Side-chain changes in a minibinder against Candida YPL225W

The starting design was a 91-residue minibinder whose four helices lay against a largely helical surface of Candida YPL225W. All structures and binding outcomes here came from computation, not experiment.

Target sequence: MSQPPIDGENADNLEEIEMQFAVKAVQQAETYWSLLEKVPGSKLKLTKHDDQIFEQLLEDFPEFKEKSKAEVIDENEIKSPQGKTKWREFCEKFKDIEDYNFGTLLRLKASDEYGQDTTMFAVRIQFYAIEIARNKYGLNDWICKSEQSN

Starting binder sequence: SLRALIRQMREEQKKVDEMIKSLDDDGDSDLDIAILKAQYETYDKKDYDPLGPLFLKDDDDDDDDDDDDDDERRLRRLRRYLREVFVLLRQ

Computed backbone of the complex, before any changes:
């Protein structure tokens, strides 16, 4: 006795997975935004390994030594064949970080809020690398409410 | 449904916001890290990886053309859901 085909179930599973992924990515972004509103980015640590991640970022992507490269992300460069290869190799160096490959949203510009036109999907370790750089450069300090003089 | 998922997310976010409200503005790095990492994925990537189209996919496969078109369709679907989430959150 064989089970009937599950073609319809596979399509429903995929849609549910993709909806859950989008909602969870936004939830993570809201949590991070709320932390940045409370704690200046310059004082915020995202992992136990922030210094190692930042040092590796500058080694693999020396252009991130320039503050402006962390401020505005070139999505086309990341998605290019060379960009994909370099970022995959970077991310694989941090496989021991539990959430290294989770779904995340990355703001394309440090001066923008999260929104449908201001974000891209990213891998968690890529998000850590870029946001750690932004935080070390002070690019996210404007978000913190205690830094916004009353 | 997407609306149901967002209602659940908003309930969970209220608890996170209360936790963050109690922090000092000079941070508690262990608690800040724990709050950020509390999120877990709810799906098995072996069955489907939403991030595969981005750059974790291995490019040394022999038959790549059909995969590229599928990846583009997947990314468009994910962006549509993301747009809908942001629209619903603004309501």
């Amino acid at each position: 006795m064989s089970q009937p085909p599950i073609d319809g179930e596979n399509a429903d599973n995929l849609e549910e997975i993709e909806m859950q992924f989008a909602v969870k990515a936004v939830q993570q972004a809201e949590t991070y935004w709320s932390l940045l509103e409370k704690v200046p980015g310059s004082k915020l640590k995202l992992t136990k390994h922030d210094d190692q991640i930042f040092e590796q970022l500058l080694e693999d992507f020396p252009e991130f030594k320039e503050k402006s490269k962390a401020e505005v992300i070139d999505e086309n460069e990341i998605k290019s064949p060379q960009g994909k290869t370099k970022w995959r190799e970077f991310c694989e160096k941090f496989k021991d970080i539990e959430d290294y490959n989770f779904g995340t949203l990355l703001r394309l510009k440090a001066s923008d809020e999260y929104g449908q036109d201001t974000t891209m999907f990213a891998v968690r370790i890529q998000f850590y690398a870029i946001e750690i750089a932004r935080n070390k450069y002070g690019l996210n300090d404007w978000i913190c409410k205690s830094e916004q003089s009353n | 449904s997407l609306r149901a998922l967002i209602r659940q997310m908003r309930e969970e976010q209220k608890k996170v916001d209360e936790m963050i409200k109690s922090l000092d503005d000079d941070g508690d790095s262990d608690l800040d890290i724990a709050i950020l990492k509390a999120q877990y994925e709810t799906y098995d990537k072996k069955d489907y990886d939403p991030l595969g189209p981005l750059f974790l996919k291995d490019d040394d496969d022999d038959d790549d053309d059909d995969d590229d078109d599928d990846d583009e369709r997947r990314l468009r679907r994910l962006r549509r859901y993301l747009r809908e989430v942001f629209v619903l959150l603004r309501q």

Binder helix 1 followed the target helix from Met19 to Lys38, and helix 2 reached the target loop from Leu44 to Lys48. Helices 3 and 4 covered a hydrophobic patch around target Phe21, Leu105 and Phe121. This design was the current lead as the trials began.

Trial 1 combined Leu36Met, Gln39Tyr and Lys57Trp, giving a design expected to be a weaker binder. In helix 2, methionine lost leucine's contact with target Leu46, and tyrosine only grazed target Gln28, where glutamine had packed. The tryptophan reached target Arg88, Cys91 and Val123, apparently without compensating.

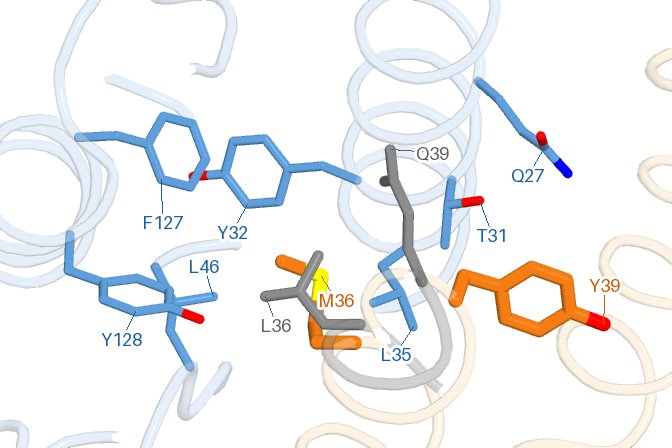
Leu36Met and Gln39Tyr near target Thr31, Tyr32 and Leu46, with old side chains gray, new ones orange and target residues blue. The close-ups each come from a single predicted structure, whose polar contacts are dashed; the description keeps to bonds found in a majority of the models.

Trial 2 introduced Asp17Leu, Tyr43Val and Leu82Trp, and by the model binding became less likely. Leucine could not keep aspartate's hydrogen bond to target Ser34, and valine met target Lys24 instead of Ile17 and Phe21. Tryptophan added bulk against target Leu105 and Phe121 but found no new partner.

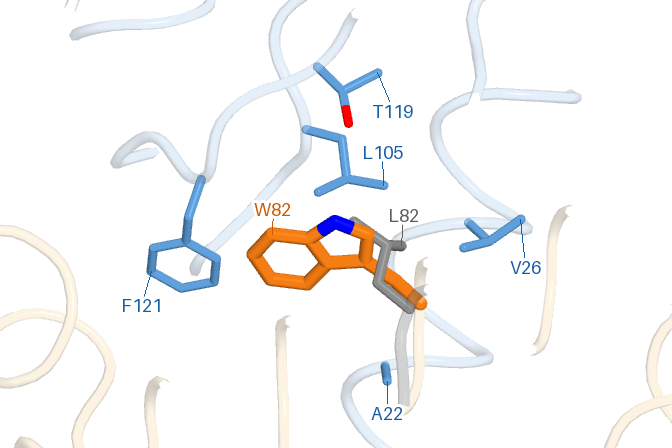
Leu82Trp beside target Leu105 and Phe121.

With Asp17Gln, Gly27Ile, Gln39Phe and Phe86Ser, the trial 3 design was far less likely to bind, by the model. It could not be placed reliably, so contacts offered no explanation. One suspect was the loss of the binder's Phe86 ring, which had lain against target Val26, Leu105 and Tyr114 through Gln116.

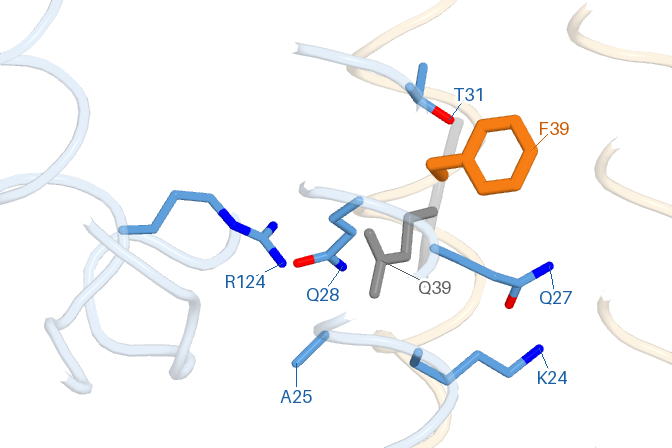
Gln39Phe near target Gln27, Gln28 and Thr31.

Trial 4 made Leu23Lys, Asp24Tyr, Asp59Glu and Leu89His, and a much weaker binder was expected. In the loop after helix 1, leucine had rested against target Lys38 and hydrogen-bonded to it through the backbone. The new lysine did neither, perhaps because like charges repel. Tyrosine gained contact with target Val39 and histidine with target Glu30, while glutamate had no lasting partner.

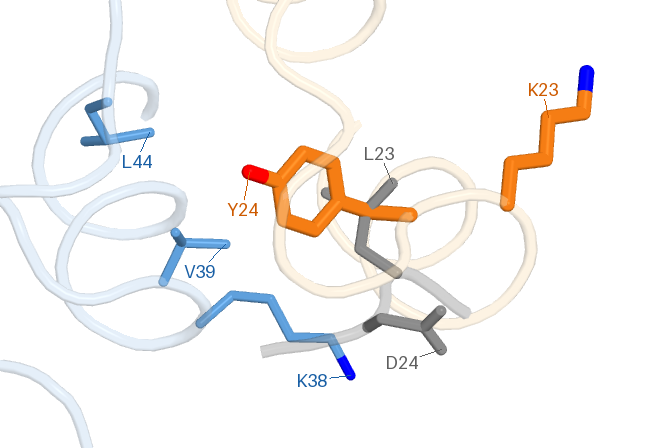
Asp24Tyr and Leu23Lys near target Lys38 and Val39, with the old binder overlaid on the new pose.

Trial 5 brought Gln13Leu, Ser29Glu, Asp32Gln and Pro53Ser, and the design was expected to be a stronger binder. Leucine traded a hydrogen bond to target Thr31 for packing against target Gln27 and Glu30. The new glutamine stayed on target Leu44 and added a hydrogen bond to the backbone of target Lys45, plausibly because an amide can donate one where aspartate cannot. Glutamate still met target Lys45, and serine merely brushed target Asn101. No change was tested alone, and all four passed into the current lead.

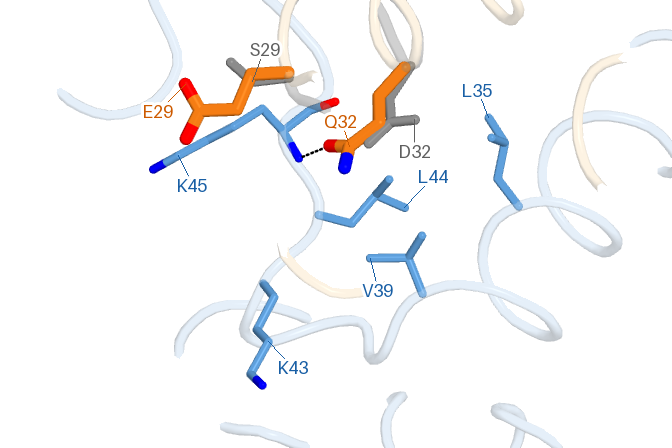
Asp32Gln and Ser29Glu beside target Leu44 and Lys45.

Gln39Pro, Tyr40Met and Leu51Ile, in trial 6, made binding more likely still, by the model. Proline lay against target Gln27, Gln28 and Thr31, with a backbone hydrogen bond to target Lys24. Flexible methionine exchanged target Arg124 and Tyr128 for Lys24 and Phe102. Where leucine had by then met only target Phe21, isoleucine also reached Gly103, Phe121 and Ala122. Binder Glu12 regained a salt bridge to target Lys24, lost in trial 5. A closer overall fit probably helped, and these changes joined the current lead.

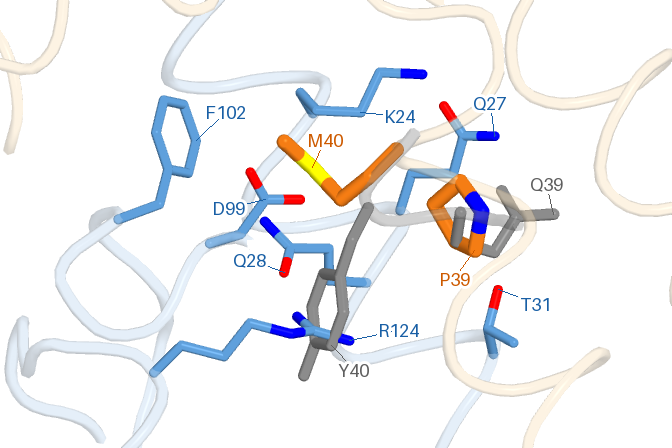
Tyr40Met and Gln39Pro among target Lys24, Gln28 and Phe102.

Trial 7 tested Tyr43Val, Tyr48Phe and Arg83Lys, leaving predicted binding about the same, so they were not kept. Valine lost contact with target Gln20. Phenylalanine, lacking a hydroxyl, gave up the hydrogen bond to target Glu18 but settled against target Gln20, Phe21 and Lys24, possibly an even trade. Lysine preserved contact with target Gln116.

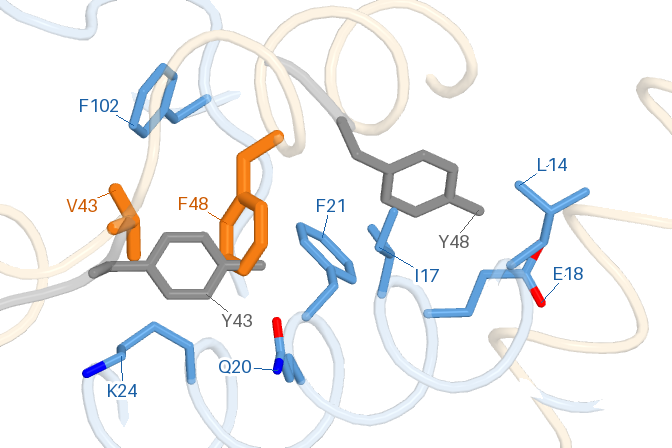
Tyr48Phe and Tyr43Val near target Glu18, Phe21 and Lys24.

After Asp47Ala, Asp58Asn, Leu82Ala and Arg83Lys in trial 8, the model found binding about as likely, and the current lead stayed. Replacing the aspartates removed a hydrogen bond to target Gln3 and a salt bridge to target Arg88. Binder Ala82 reached target Phe121 but not Leu105. The lysine's new salt bridge to target Asp117 may have offset some of these losses.

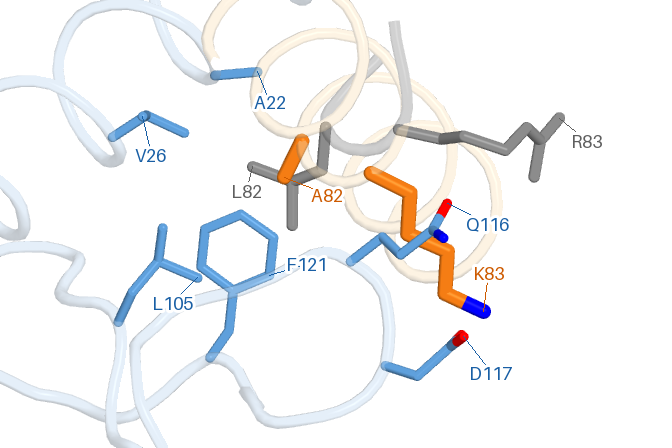
Leu82Ala and Arg83Lys near target Leu105, Asp117 and Phe121.

Trial 9 combined Leu23Ala, Leu78Asp and Leu82Phe into what was expected to be a far weaker binder. Aspartate lost leucine's contact with target Phe21 and put a negative charge beside target Glu18, probably a costly pairing. Alanine let go of target Lys38, while phenylalanine added contact with target Thr119.

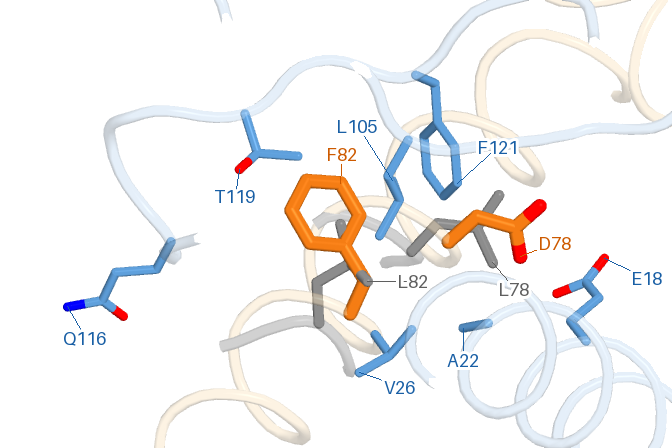
Leu82Phe and Leu78Asp near target Glu18, Thr119 and Phe121.

In trial 10, Ile20Phe, Asp60Asn and Phe86Leu made binding much less likely, by the model. Binder Leu86 fell short of target Leu105 and Tyr114, again suggesting that the ring mattered. Binder Phe20 kept isoleucine's partners, though its bulk could also have hurt, and the asparagine remained off the interface.

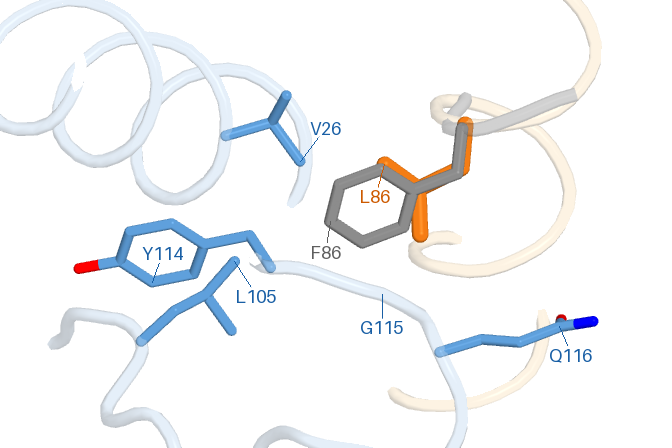
Phe86Leu near target Val26, Leu105 and Tyr114.

Trial 11 introduced Gln32Pro, Phe55Arg and Asp58Ile, and the expectation was a weaker binder. Proline lost the hydrogen bond to target Lys45. Arginine kept target Val123 but lost Trp87, Arg88 and Cys91, perhaps repelled by the target's own arginine. Isoleucine touched target Thr85 and Arg88 but could form no salt bridge.

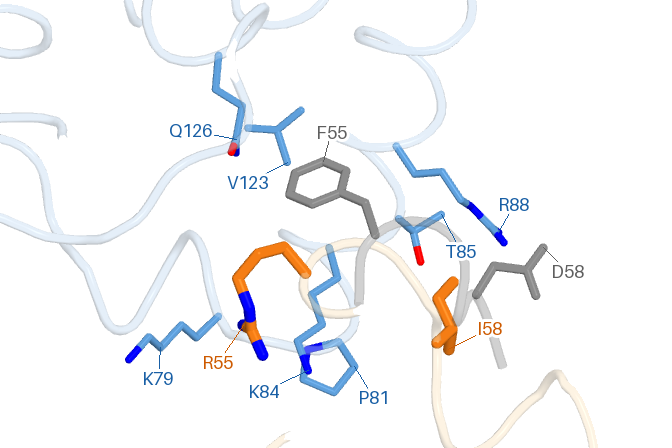
Phe55Arg and Asp58Ile near target Thr85, Arg88 and Val123.

Leu13Phe, Glu29Asp and Leu82Trp left the trial 12 design far less likely to bind, by the model. Phenylalanine lost target Gln27, while aspartate stayed against target Lys45. Tryptophan spread onto target Gln116 and Thr119, and binder Arg79 lost its hydrogen bond to the latter, which suggested crowding along helix 4.

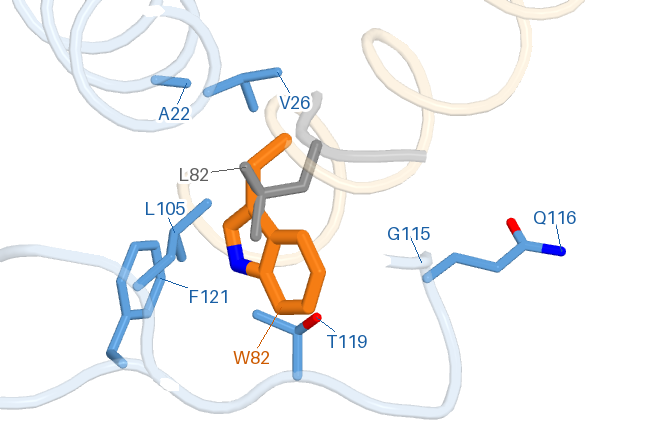
Leu82Trp among target Leu105, Gln116, Thr119 and Phe121.

Trial 13 made Leu13Gln, Leu78Phe and Arg79Ser, yielding what was expected to be a weaker binder. Glutamine recovered its hydrogen bond to target Thr31 at the expense of leucine's packing, and phenylalanine exchanged target Glu18 for Ala22. Serine seemed too short to replace arginine, which had hydrogen-bonded to the target backbone at Gln116 and Thr119.

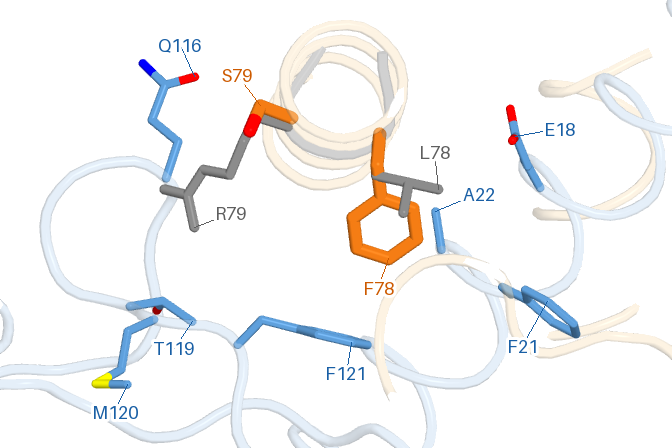
Leu78Phe and Arg79Ser near target Phe21, Gln116 and Thr119.

Met9Gln, Tyr43Val and Pro50Ala, in trial 14, made little difference to predicted binding and were set aside. Glutamine lost target Val26 but hydrogen-bonded to target Glu30. Valine retained only target Lys24, and alanine left target Phe21, suggesting that the tyrosine and proline were dispensable.

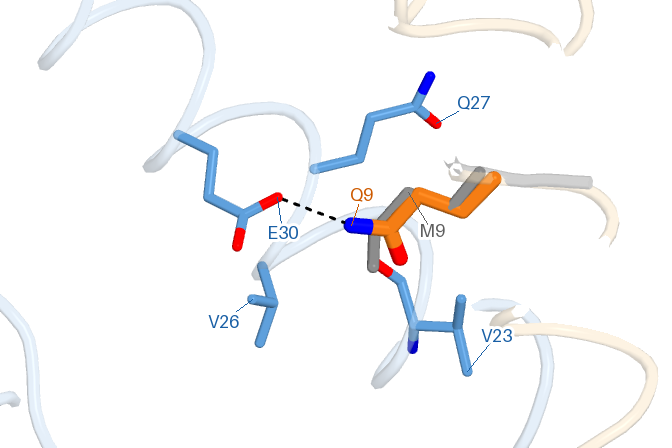
Met9Gln beside target Val23, Val26, Gln27 and Glu30.

Trial 15 tested Leu82Val, Arg83Gln and Leu89His; a similarly strong binder was expected, and the current lead stood. Valine kept target Leu105 and Phe121 and added Ala22, so a smaller aliphatic group appeared sufficient. Glutamine and histidine maintained the contacts with target Gln116 and Glu30, respectively.

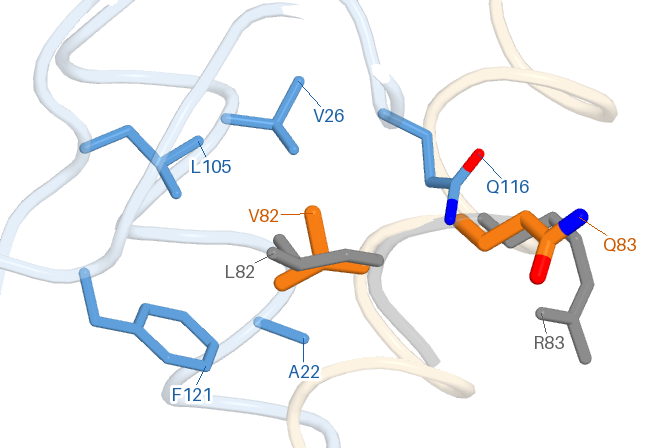
Leu82Val and Arg83Gln near target Ala22, Leu105 and Gln116.

With Ile20Leu, Lys46Tyr and Val85Arg in trial 16, modelled binding became much less likely. Leucine kept target Ser34, Leu35 and Lys38, but tyrosine forfeited a salt bridge to target Asp99. Arginine paired with target Glu30 while losing Val23, and its charge may have suited valine's hydrophobic site poorly. The binder's salt bridges to target Lys24 and Glu98 also disappeared.

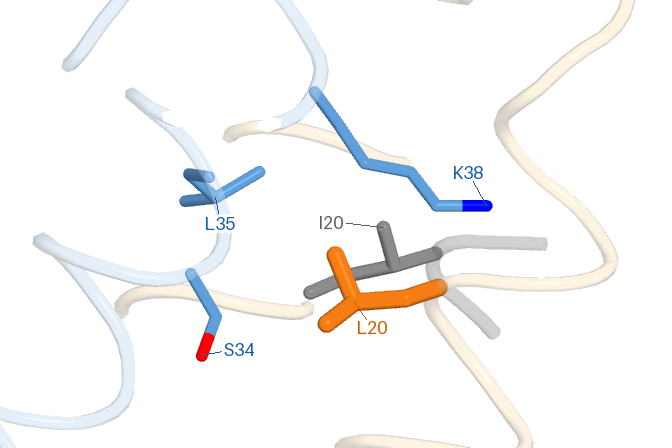
Ile20Leu against target Ser34, Leu35 and Lys38.

Trial 17 combined Leu36Met, Gly52Ala, Asp58Ser and Phe86Tyr, with about the same expected strength, and none was retained. Methionine added target Phe127 and alanine met target Phe21, while serine dropped the salt bridge to target Arg88. Tyrosine lost target Leu105 and Tyr114, just as leucine had in trial 10, so those contacts alone did not explain the earlier decline.

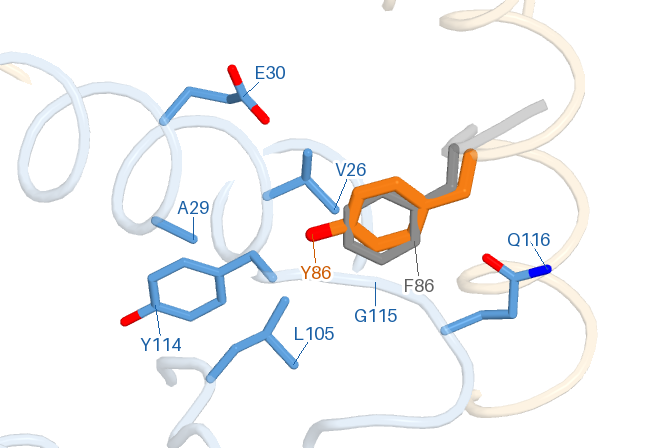
Phe86Tyr near target Val26, Leu105 and Tyr114.

Trial 18 introduced Ile6Met, Leu23Gln and Met40Gln, making binding less likely by the model. Binder Met6 only skimmed target Val23, as isoleucine had. Both glutamines loosened contacts, binder Gln23 with target Lys38 and binder Gln40 with target Lys24, Gln28 and Phe102. Nonpolar side chains may better suit the hydrocarbon stems of those lysines.

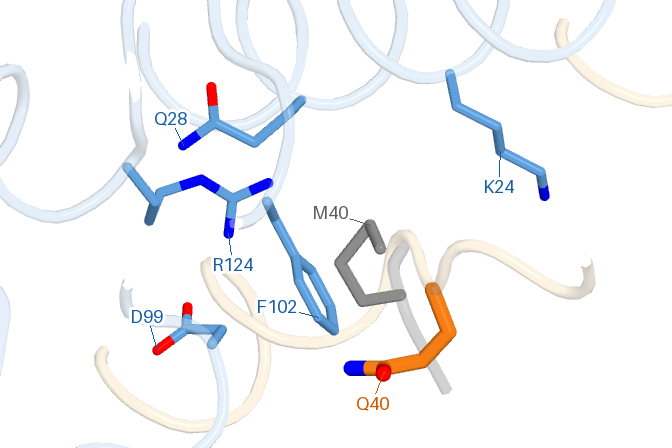
Met40Gln near target Lys24, Gln28 and Phe102.

The best design overall came from trial 6, carrying Gln13Leu, Ser29Glu, Asp32Gln, Gln39Pro, Tyr40Met, Leu51Ile and Pro53Ser. It was expected to be a stronger binder than the start, and its interface was predicted with confidence.

Final binder sequence: SLRALIRQMREELKKVDEMIKSLDDDGDEDLQIAILKAPMETYDKKDYDPIGSLFLKDDDDDDDDDDDDDDERRLRRLRRYLREVFVLLRQ

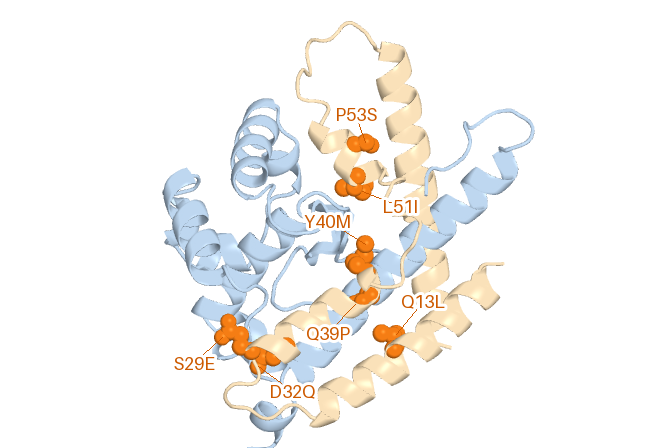
The final complex, with the target pale blue, the binder pale orange and side chains that differ from the start as orange spheres.

Although grouped changes left each position's role uncertain, the predictions favored a hydrophobic center: binder Ile51, Leu78 and a compact residue 82 over target Phe21, Leu105 and Phe121, Val85 and an aromatic residue 86 by target Val26, and Phe55 by target Trp87. Around it, they favored binder Leu13 and Pro39 against target Gln27, nonpolar Leu23 and Met40 against target lysines, and Gln32 and Arg79 for hydrogen bonds to the target backbone. They disfavored, on the binder, an aromatic ring at 82, an acid at 78, arginine at 55 or 85, polar replacements at 23 or 40, and removal of the ring at 86.